Biochemist: This site on an HTH crp-type domain-containing protein from Ralstonia mixes charged and polar side chains with exposed backbone and a partly hydrophobic loop. How does a 64-residue minibinder satisfy them all?

The target sequence is: MLTAVAETSLSAYHALQMDGQIQPKEQEVLAAFGGKSDVLLTRQEIASKTGMAINSVCGRVKGLLEKGSLQVRSSRISPITRKSQELLGLPVKPQQ

The starting binder is: SEYIREIVAYMTLFVRSGEFEEVTPRQFRNLKRLYLENLSGMSPEQIALYREFERRYLENLARQ

Predicted complex (target, then binder):
Amino acid sequence: MLTAVAETSLSAYHALQMDGQIQPKEQEVLAAFGGKSDVLLTRQEIASKTGMAINSVCGRVKGLLEKGSLQVRSSRISPITRKSQELLGLPVKPQQ
Amino acid sequence: SEYIREIVAYMTLFVRSGEFEEVTPRQFRNLKRLYLENLSGMSPEQIALYREFERRYLENLARQ
Repeated sequence: MLTAVAETSLSAYHALQMDGQIQPKEQEVLAAFGGKSDVLLTRQEIASKTGMAINSVCGRVKGLLEKGSLQVRSSRISPITRKSQELLGLPVKPQQ
Repeated sequence: SEYIREIVAYMTLFVRSGEFEEVTPRQFRNLKRLYLENLSGMSPEQIALYREFERRYLENLARQ
């Protein structure tokens, strides 16, 4: 099991293999987080950063959530729409 | 800031989709208020994005 920061080391690659194959578009979504566990983004923010259409982001996020390669970490209310938005982040493992 | 990210993401969604009829007057008022409050932190590209959004919103409104 490999986990590495933005270095996306062999450890990170090995962990992804254990959780299932990560497709190229799913890798683009993950790259939006820059390997930083304190970066939290909504689906719309991922779309903005990656240039992907929102529907494509949603499908990729669904696959990544199912694989455990992304987590719903929090939520917030949009000050524009007044609707709740999930905040997504890279998986955070217990450090105990 | 998180508001700038929210503003940019919202505008990008509609500029890409072209679905400006789905932007309500309340949402536009909220967007404009947040844009003006955060203007000092925005890049020229982000300001241009707002100008494009506003232009297209107003064009859609004029068709009604």

Structural biologist: Every structure and binding effect here is predicted by computation rather than measured. The binder's first helix lies across the target helix bearing Gln44, Glu45, Ala47 and Ser48, and its first and second helices both meet the target's Pro79 to Thr81 loop. Each step is compared with the reference, the best design so far.

Biochemist: What happens with binder Arg16 to Asp, in the first helix?

Structural biologist: Predicted affinity decreases. Arg16 hydrogen-bonds to the backbone of target Ala47 and rests against Gly51, while Asp keeps no stable contact. A short carboxylate probably cannot replace a long hydrogen-bond donor, so Arg stays.

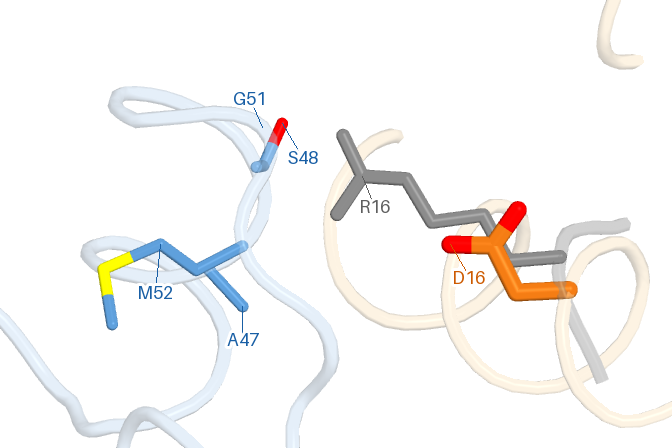
Binder Arg16 to Asp near target Ala47, Ser48, Gly51 and Met52, with the old side chain gray, the new one orange and target residues blue. Here and below, any dashes link polar atoms that lie close in one sampled model; the text goes by what most predictions agree on, which may be fewer bonds.

Biochemist: And Tyr10 to Ile with Thr12 to Gln, in the same helix?

Structural biologist: The pair is predicted to weaken binding greatly. Tyr10 lies against target Ile80 and Thr81, and Thr12 only grazes Ser48. The variant has no reliable placement on the target, and neither replacement can be blamed alone. Both are dropped.

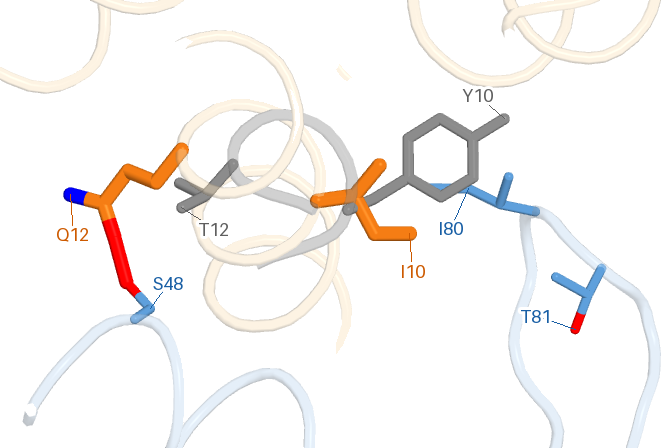
Binder Tyr10 to Ile and Thr12 to Gln, with target Ser48, Ile80 and Thr81.

Biochemist: What about Glu6 to Thr, earlier in that helix?

Structural biologist: It is predicted to stabilize the complex, and becomes the reference. Glu6 forms a salt bridge with target Arg76, hydrogen-bonds to Ser78 and touches Pro79 and Ile80, but sits near the negative Glu45. Thr hydrogen-bonds to Arg76 and nestles against it and Pro79. Relief of charge repulsion may outweigh the lost salt bridge.

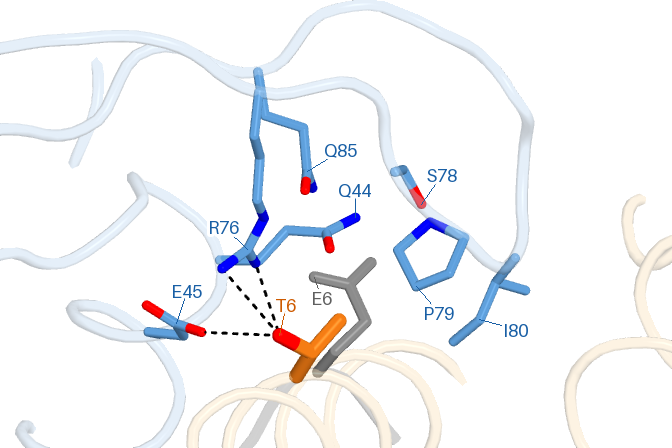
Binder Glu6 to Thr, with target Glu45, Arg76, Ser78 and Pro79 among the residues drawn.

Biochemist: How does Tyr10 to Phe fare?

Structural biologist: The replacement is predicted to be neutral. In this reference Tyr10 contacts target Ile80, and Phe contacts Ile80 and Thr81. The hydroxyl appears dispensable, but the reference keeps Tyr.

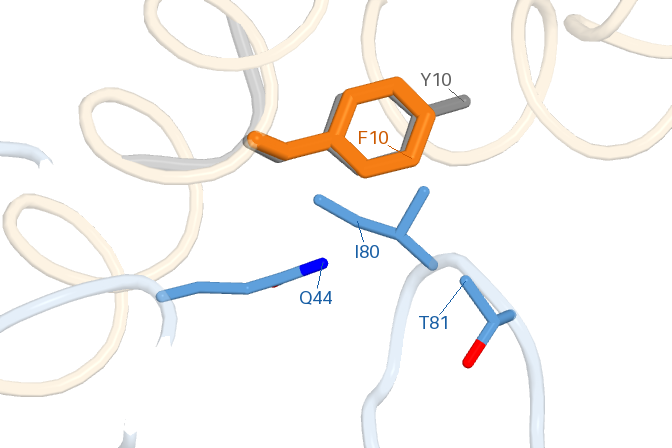
Binder Tyr10 to Phe beside target Gln44, Ile80 and Thr81.

Biochemist: Suppose Thr6 to Glu comes with Ala9 to Asn, one turn along.

Structural biologist: Predicted affinity decreases sharply, so neither is kept. Glu6 regains its bonds to target Arg76 and Ser78, along with its unfavorable proximity to Glu45. Ala9 sits against target Gln44 and Glu45; Asn hydrogen-bonds to Glu45 but leaves Gln44, and binder Arg5 stops leaning on Glu45. The reversal at position 6 probably contributes, while Asn's share is uncertain.

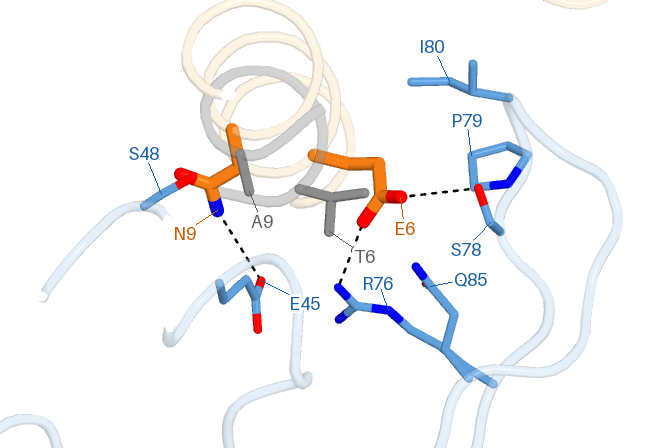
Binder Thr6 to Glu and Ala9 to Asn, with target Glu45, Ser48, Arg76 and the nearby loop.

Biochemist: What does Tyr10 to His do?

Structural biologist: Predicted affinity is essentially unchanged, and Tyr stays. His keeps the contact with target Ile80, suggesting that a smaller, more polar ring can serve. Binder Leu13 also reaches target Ala47, and binder Arg16 bonds to the Met52 backbone, without a net benefit.

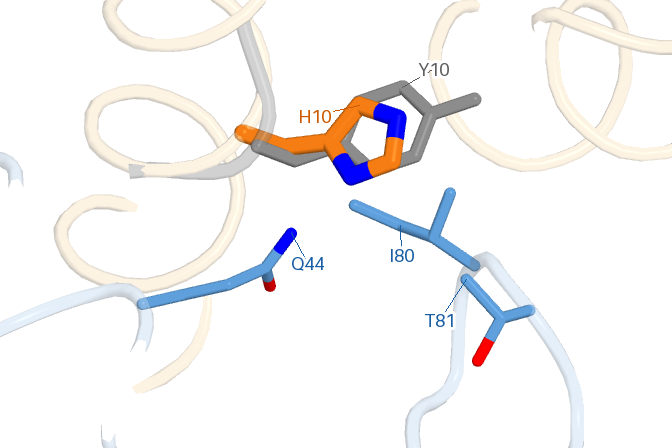
Binder Tyr10 to His beside target Gln44, Ile80 and Thr81.

Biochemist: And Tyr10 to Leu?

Structural biologist: This variant is predicted to bind much worse and is discarded. Where Tyr meets target Ile80, Leu leaves the binder's position uncertain. Since Phe and His are tolerated, a flat aromatic ring seems to matter more than hydrophobicity. That also fits the earlier result with Ile, though it had a companion replacement.

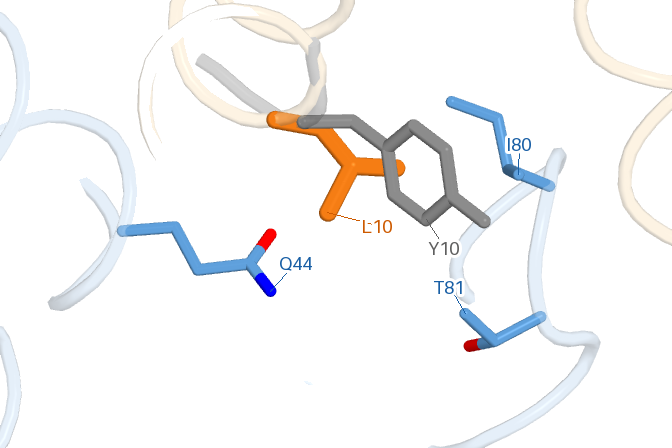
Binder Tyr10 to Leu, overlaid on the earlier design's pose, with target Gln44, Ile80 and Thr81.

Biochemist: What comes of Ala9 to Val?

Structural biologist: Val is predicted to strengthen binding and joins the reference. It keeps Ala's contacts with target Gln44 and Glu45 and adds Ser48, while binder Leu13 gains Ala47 and Ser48. A little more nonpolar bulk probably fits this helix more snugly. The gain comes even though binder Glu2 and Thr6 lose their bonds to target Arg76, and binder Arg5 no longer rests on Glu45.

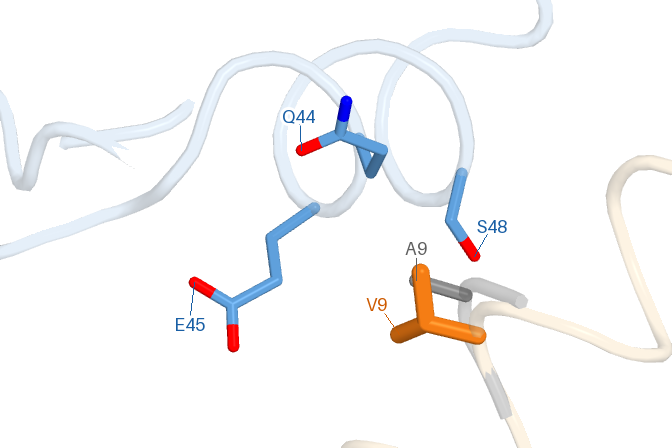
Binder Ala9 to Val against target Gln44, Glu45 and Ser48.

Biochemist: One turn further along, what about Leu13 to Tyr?

Structural biologist: It is predicted to destabilize the complex severely. Leu13 fits against target Gln44, Ala47 and Ser48, whereas the Tyr variant has no dependable binding arrangement. The large, rigid ring may not fit between the helices, and Leu remains.

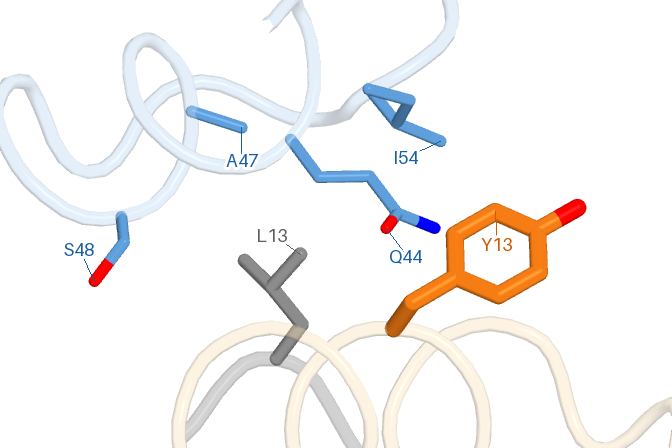
Binder Leu13 to Tyr near target Gln44, Ala47, Ser48 and Ile54.

Biochemist: How about Val9 to Phe together with Tyr10 to Phe?

Structural biologist: Together they are predicted to be strongly deleterious, and neither is retained. Val9 contacts target Gln44, Glu45 and Ser48, and Tyr10 contacts Ile80, but the variant cannot be placed with confidence. Phe10 alone was neutral in an earlier reference, so crowding by Phe9 is the likelier cause.

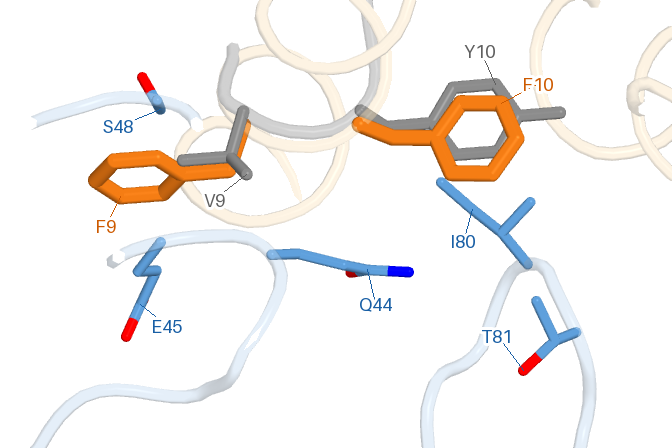
Binder Val9 to Phe and Tyr10 to Phe, with target Gln44, Glu45, Ser48, Ile80 and Thr81.

Biochemist: What is the effect of Arg16 to Tyr?

Structural biologist: Predicted affinity decreases steeply, so Arg stays. Its hydrogen bond to the target's Ala47 backbone and its contact with Gly51 give way to an unresolved binding geometry. Tyr can donate a hydrogen bond, but probably lacks the flexibility to deliver it here.

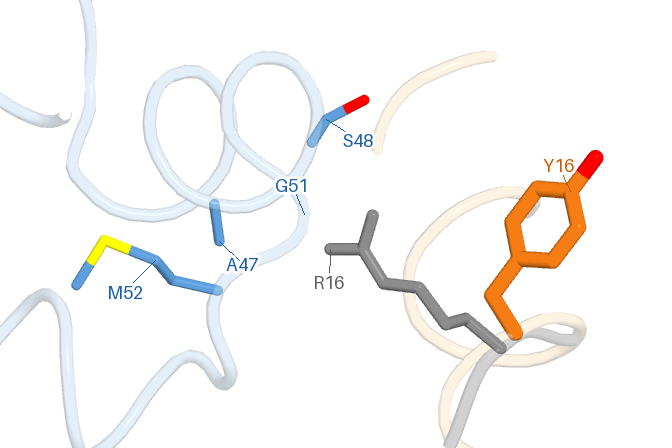
Binder Arg16 to Tyr, overlaid on the earlier design's pose, with target Ala47, Ser48, Gly51 and Met52.

Biochemist: And Leu13 to Glu?

Structural biologist: The design is predicted to bind far worse and is set aside. Leu's fit against target Gln44, Ala47 and Ser48 shrinks to a glancing contact with Gln44, and a restored salt bridge from binder Glu2 to target Arg76 does not compensate. Despite its polar residues, this patch seems to favor a nonpolar partner over a charge that is costly to bury.

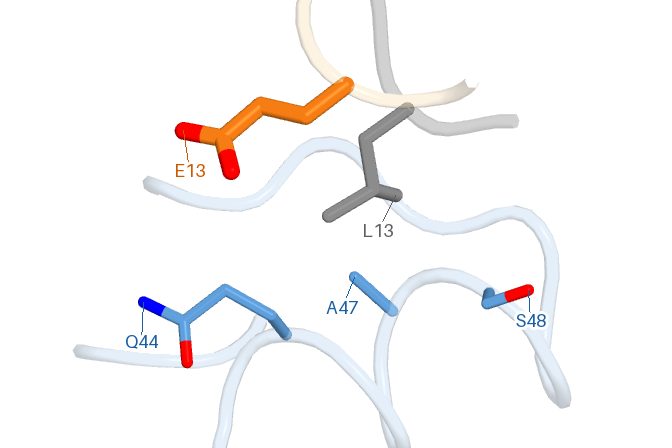
Binder Leu13 to Glu near target Gln44, Ala47 and Ser48.

Biochemist: What about Ile7 to Leu in the first helix, with Asn30 to Leu in the second?

Structural biologist: The combination is predicted to weaken binding markedly and is not kept. Ile7 only brushes target Ile80, while Asn30 lies against it and hydrogen-bonds to its backbone. The variant has no trustworthy pose. Leu's side chain cannot make that bond, a plausible cause, although the change at position 7 could also contribute.

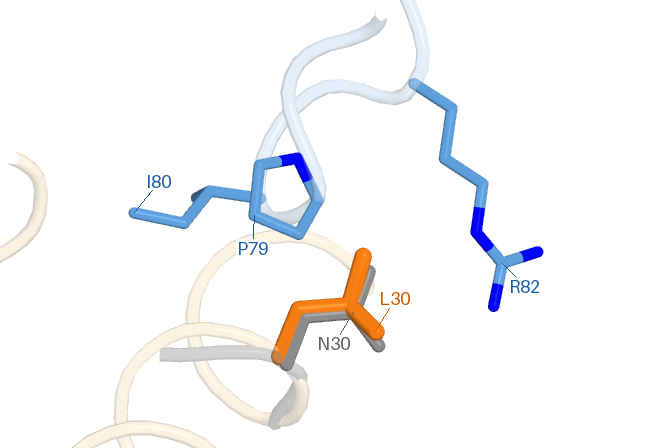
Binder Asn30 to Leu, overlaid on the earlier design's pose, with target Pro79, Ile80 and Arg82.

Biochemist: How does Tyr10 to Phe do alongside Phe14 to His, both in the first helix?

Structural biologist: This step is predicted to be beneficial, and both replacements enter the reference. Phe10 touches target Ile80 just as Tyr does, and position 14 has no persistent target contact with either side chain. The contacts do not explain the gain. Phe10 was neutral before Val9 arrived, but His14 has no separate test, so neither gets sole credit.

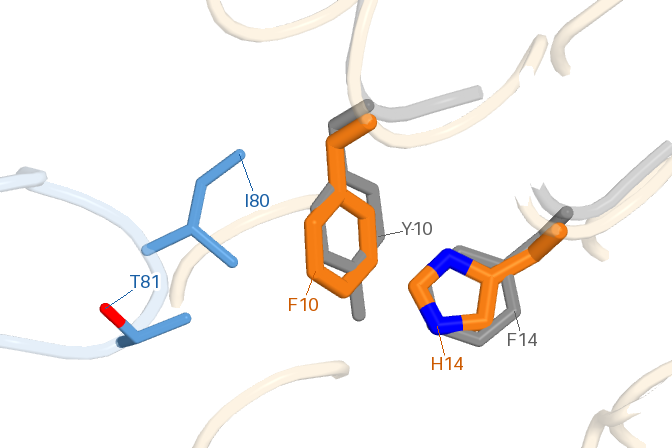
Binder Tyr10 to Phe and Phe14 to His, with target Ile80 and Thr81.

Biochemist: What happens with Arg16 to Lys?

Structural biologist: Lys is predicted to destabilize the complex substantially. In this reference Arg16 hydrogen-bonds to the backbone of target Ala47 and Ser48 and lies against Gly51, whereas Lys merely skims Gly51. Positive charge alone appears insufficient. Arg stays, its long reach and broad guanidinium donor probably offering what Asp, Tyr and Lys cannot.

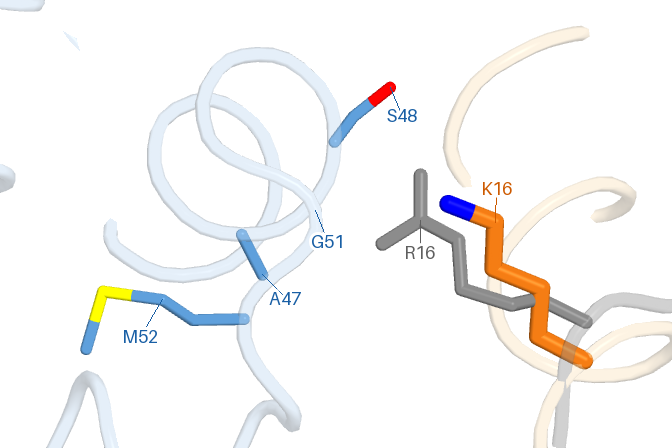
Binder Arg16 to Lys near target Ala47, Ser48, Gly51 and Met52.

Biochemist: And Tyr3 to Phe, near the start of the first helix, with Leu13 to Met?

Structural biologist: Predicted affinity decreases greatly, and both are dropped. Phe3 preserves Tyr's contact with target Pro79. Met13 keeps target Ala47 and Ser48 but loses Gln44; binder Arg16 also leaves Gly51, and binder Arg5 comes near the similarly charged target Arg76. The loss of Leu's branched shape may be responsible, but this step does not isolate it.

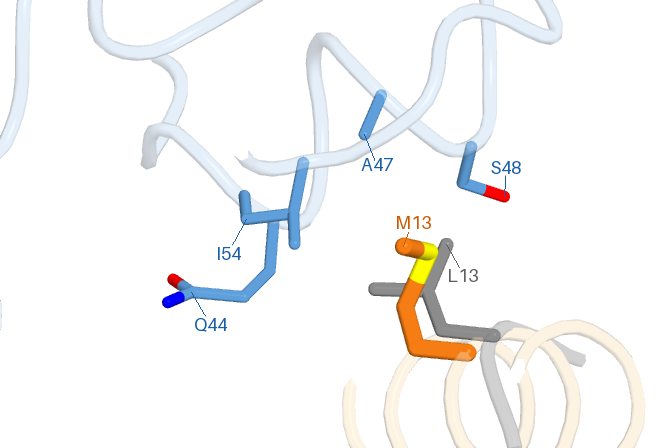
Binder Leu13 to Met near target Gln44, Ala47, Ser48 and Ile54.

Biochemist: What about Leu31 to Gln, in the second helix?

Structural biologist: It is predicted to be highly deleterious, so Leu remains. Leu31 makes a hydrophobic contact with target Ile80, and with Gln no convincing arrangement emerges. A polar amide is probably a poor partner for that nonpolar side chain.

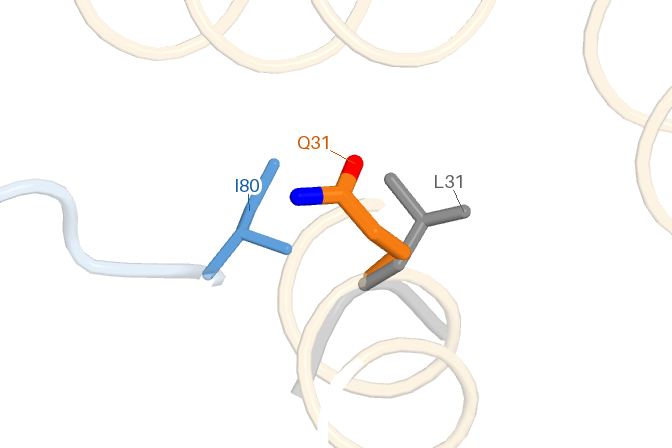
Binder Leu31 to Gln, overlaid on the earlier design's pose, with target Ile80.

Biochemist: Which design comes out best overall?

Structural biologist: The one carrying Glu6 to Thr, Ala9 to Val, Tyr10 to Phe and Phe14 to His. It is predicted to bind far better than the starting design, with a confidently modelled interface.

Its sequence is: SEYIRTIVVFMTLHVRSGEFEEVTPRQFRNLKRLYLENLSGMSPEQIALYREFERRYLENLARQ

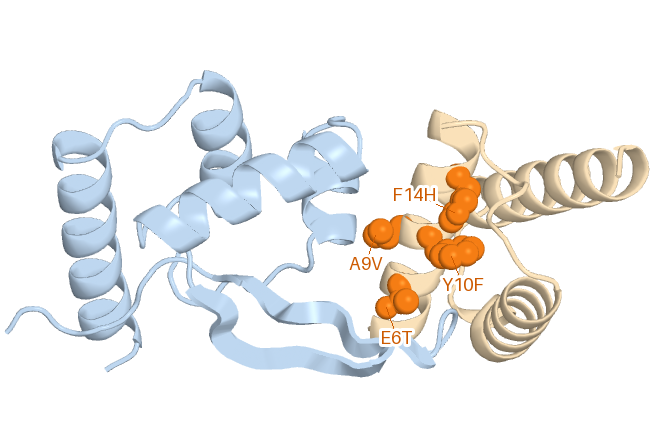
The whole final complex, with the target pale blue, the binder pale orange and side chains that differ from the start shown as orange spheres.

Biochemist: So what does this target want from a binder?

Structural biologist: Along the target helix from Gln44 to Ser48, the predictions favor compact nonpolar side chains, Val at binder position 9 and Leu at 13, with Arg at 16 to hydrogen-bond to the backbone. Around target Ile80, they favor an aromatic ring at binder position 10 and Leu at 31, and probably Asn at 30 for its backbone hydrogen bond. Binder Gln27 also meets Ile80 and Thr81, while binder Tyr3, Leu34 and a small, uncharged Thr6 cover target Pro79. Binder Glu2 and Arg5 form salt bridges with target Arg76 and Glu45 respectively, though neither position is varied here.

The predictions disfavor Glu at binder position 6, Leu at 10, Tyr or Glu at 13, Asp, Tyr or Lys at 16, and Gln at 31. Phe at 9, Met at 13 and Leu at 30 also look risky, although that evidence comes only from paired replacements.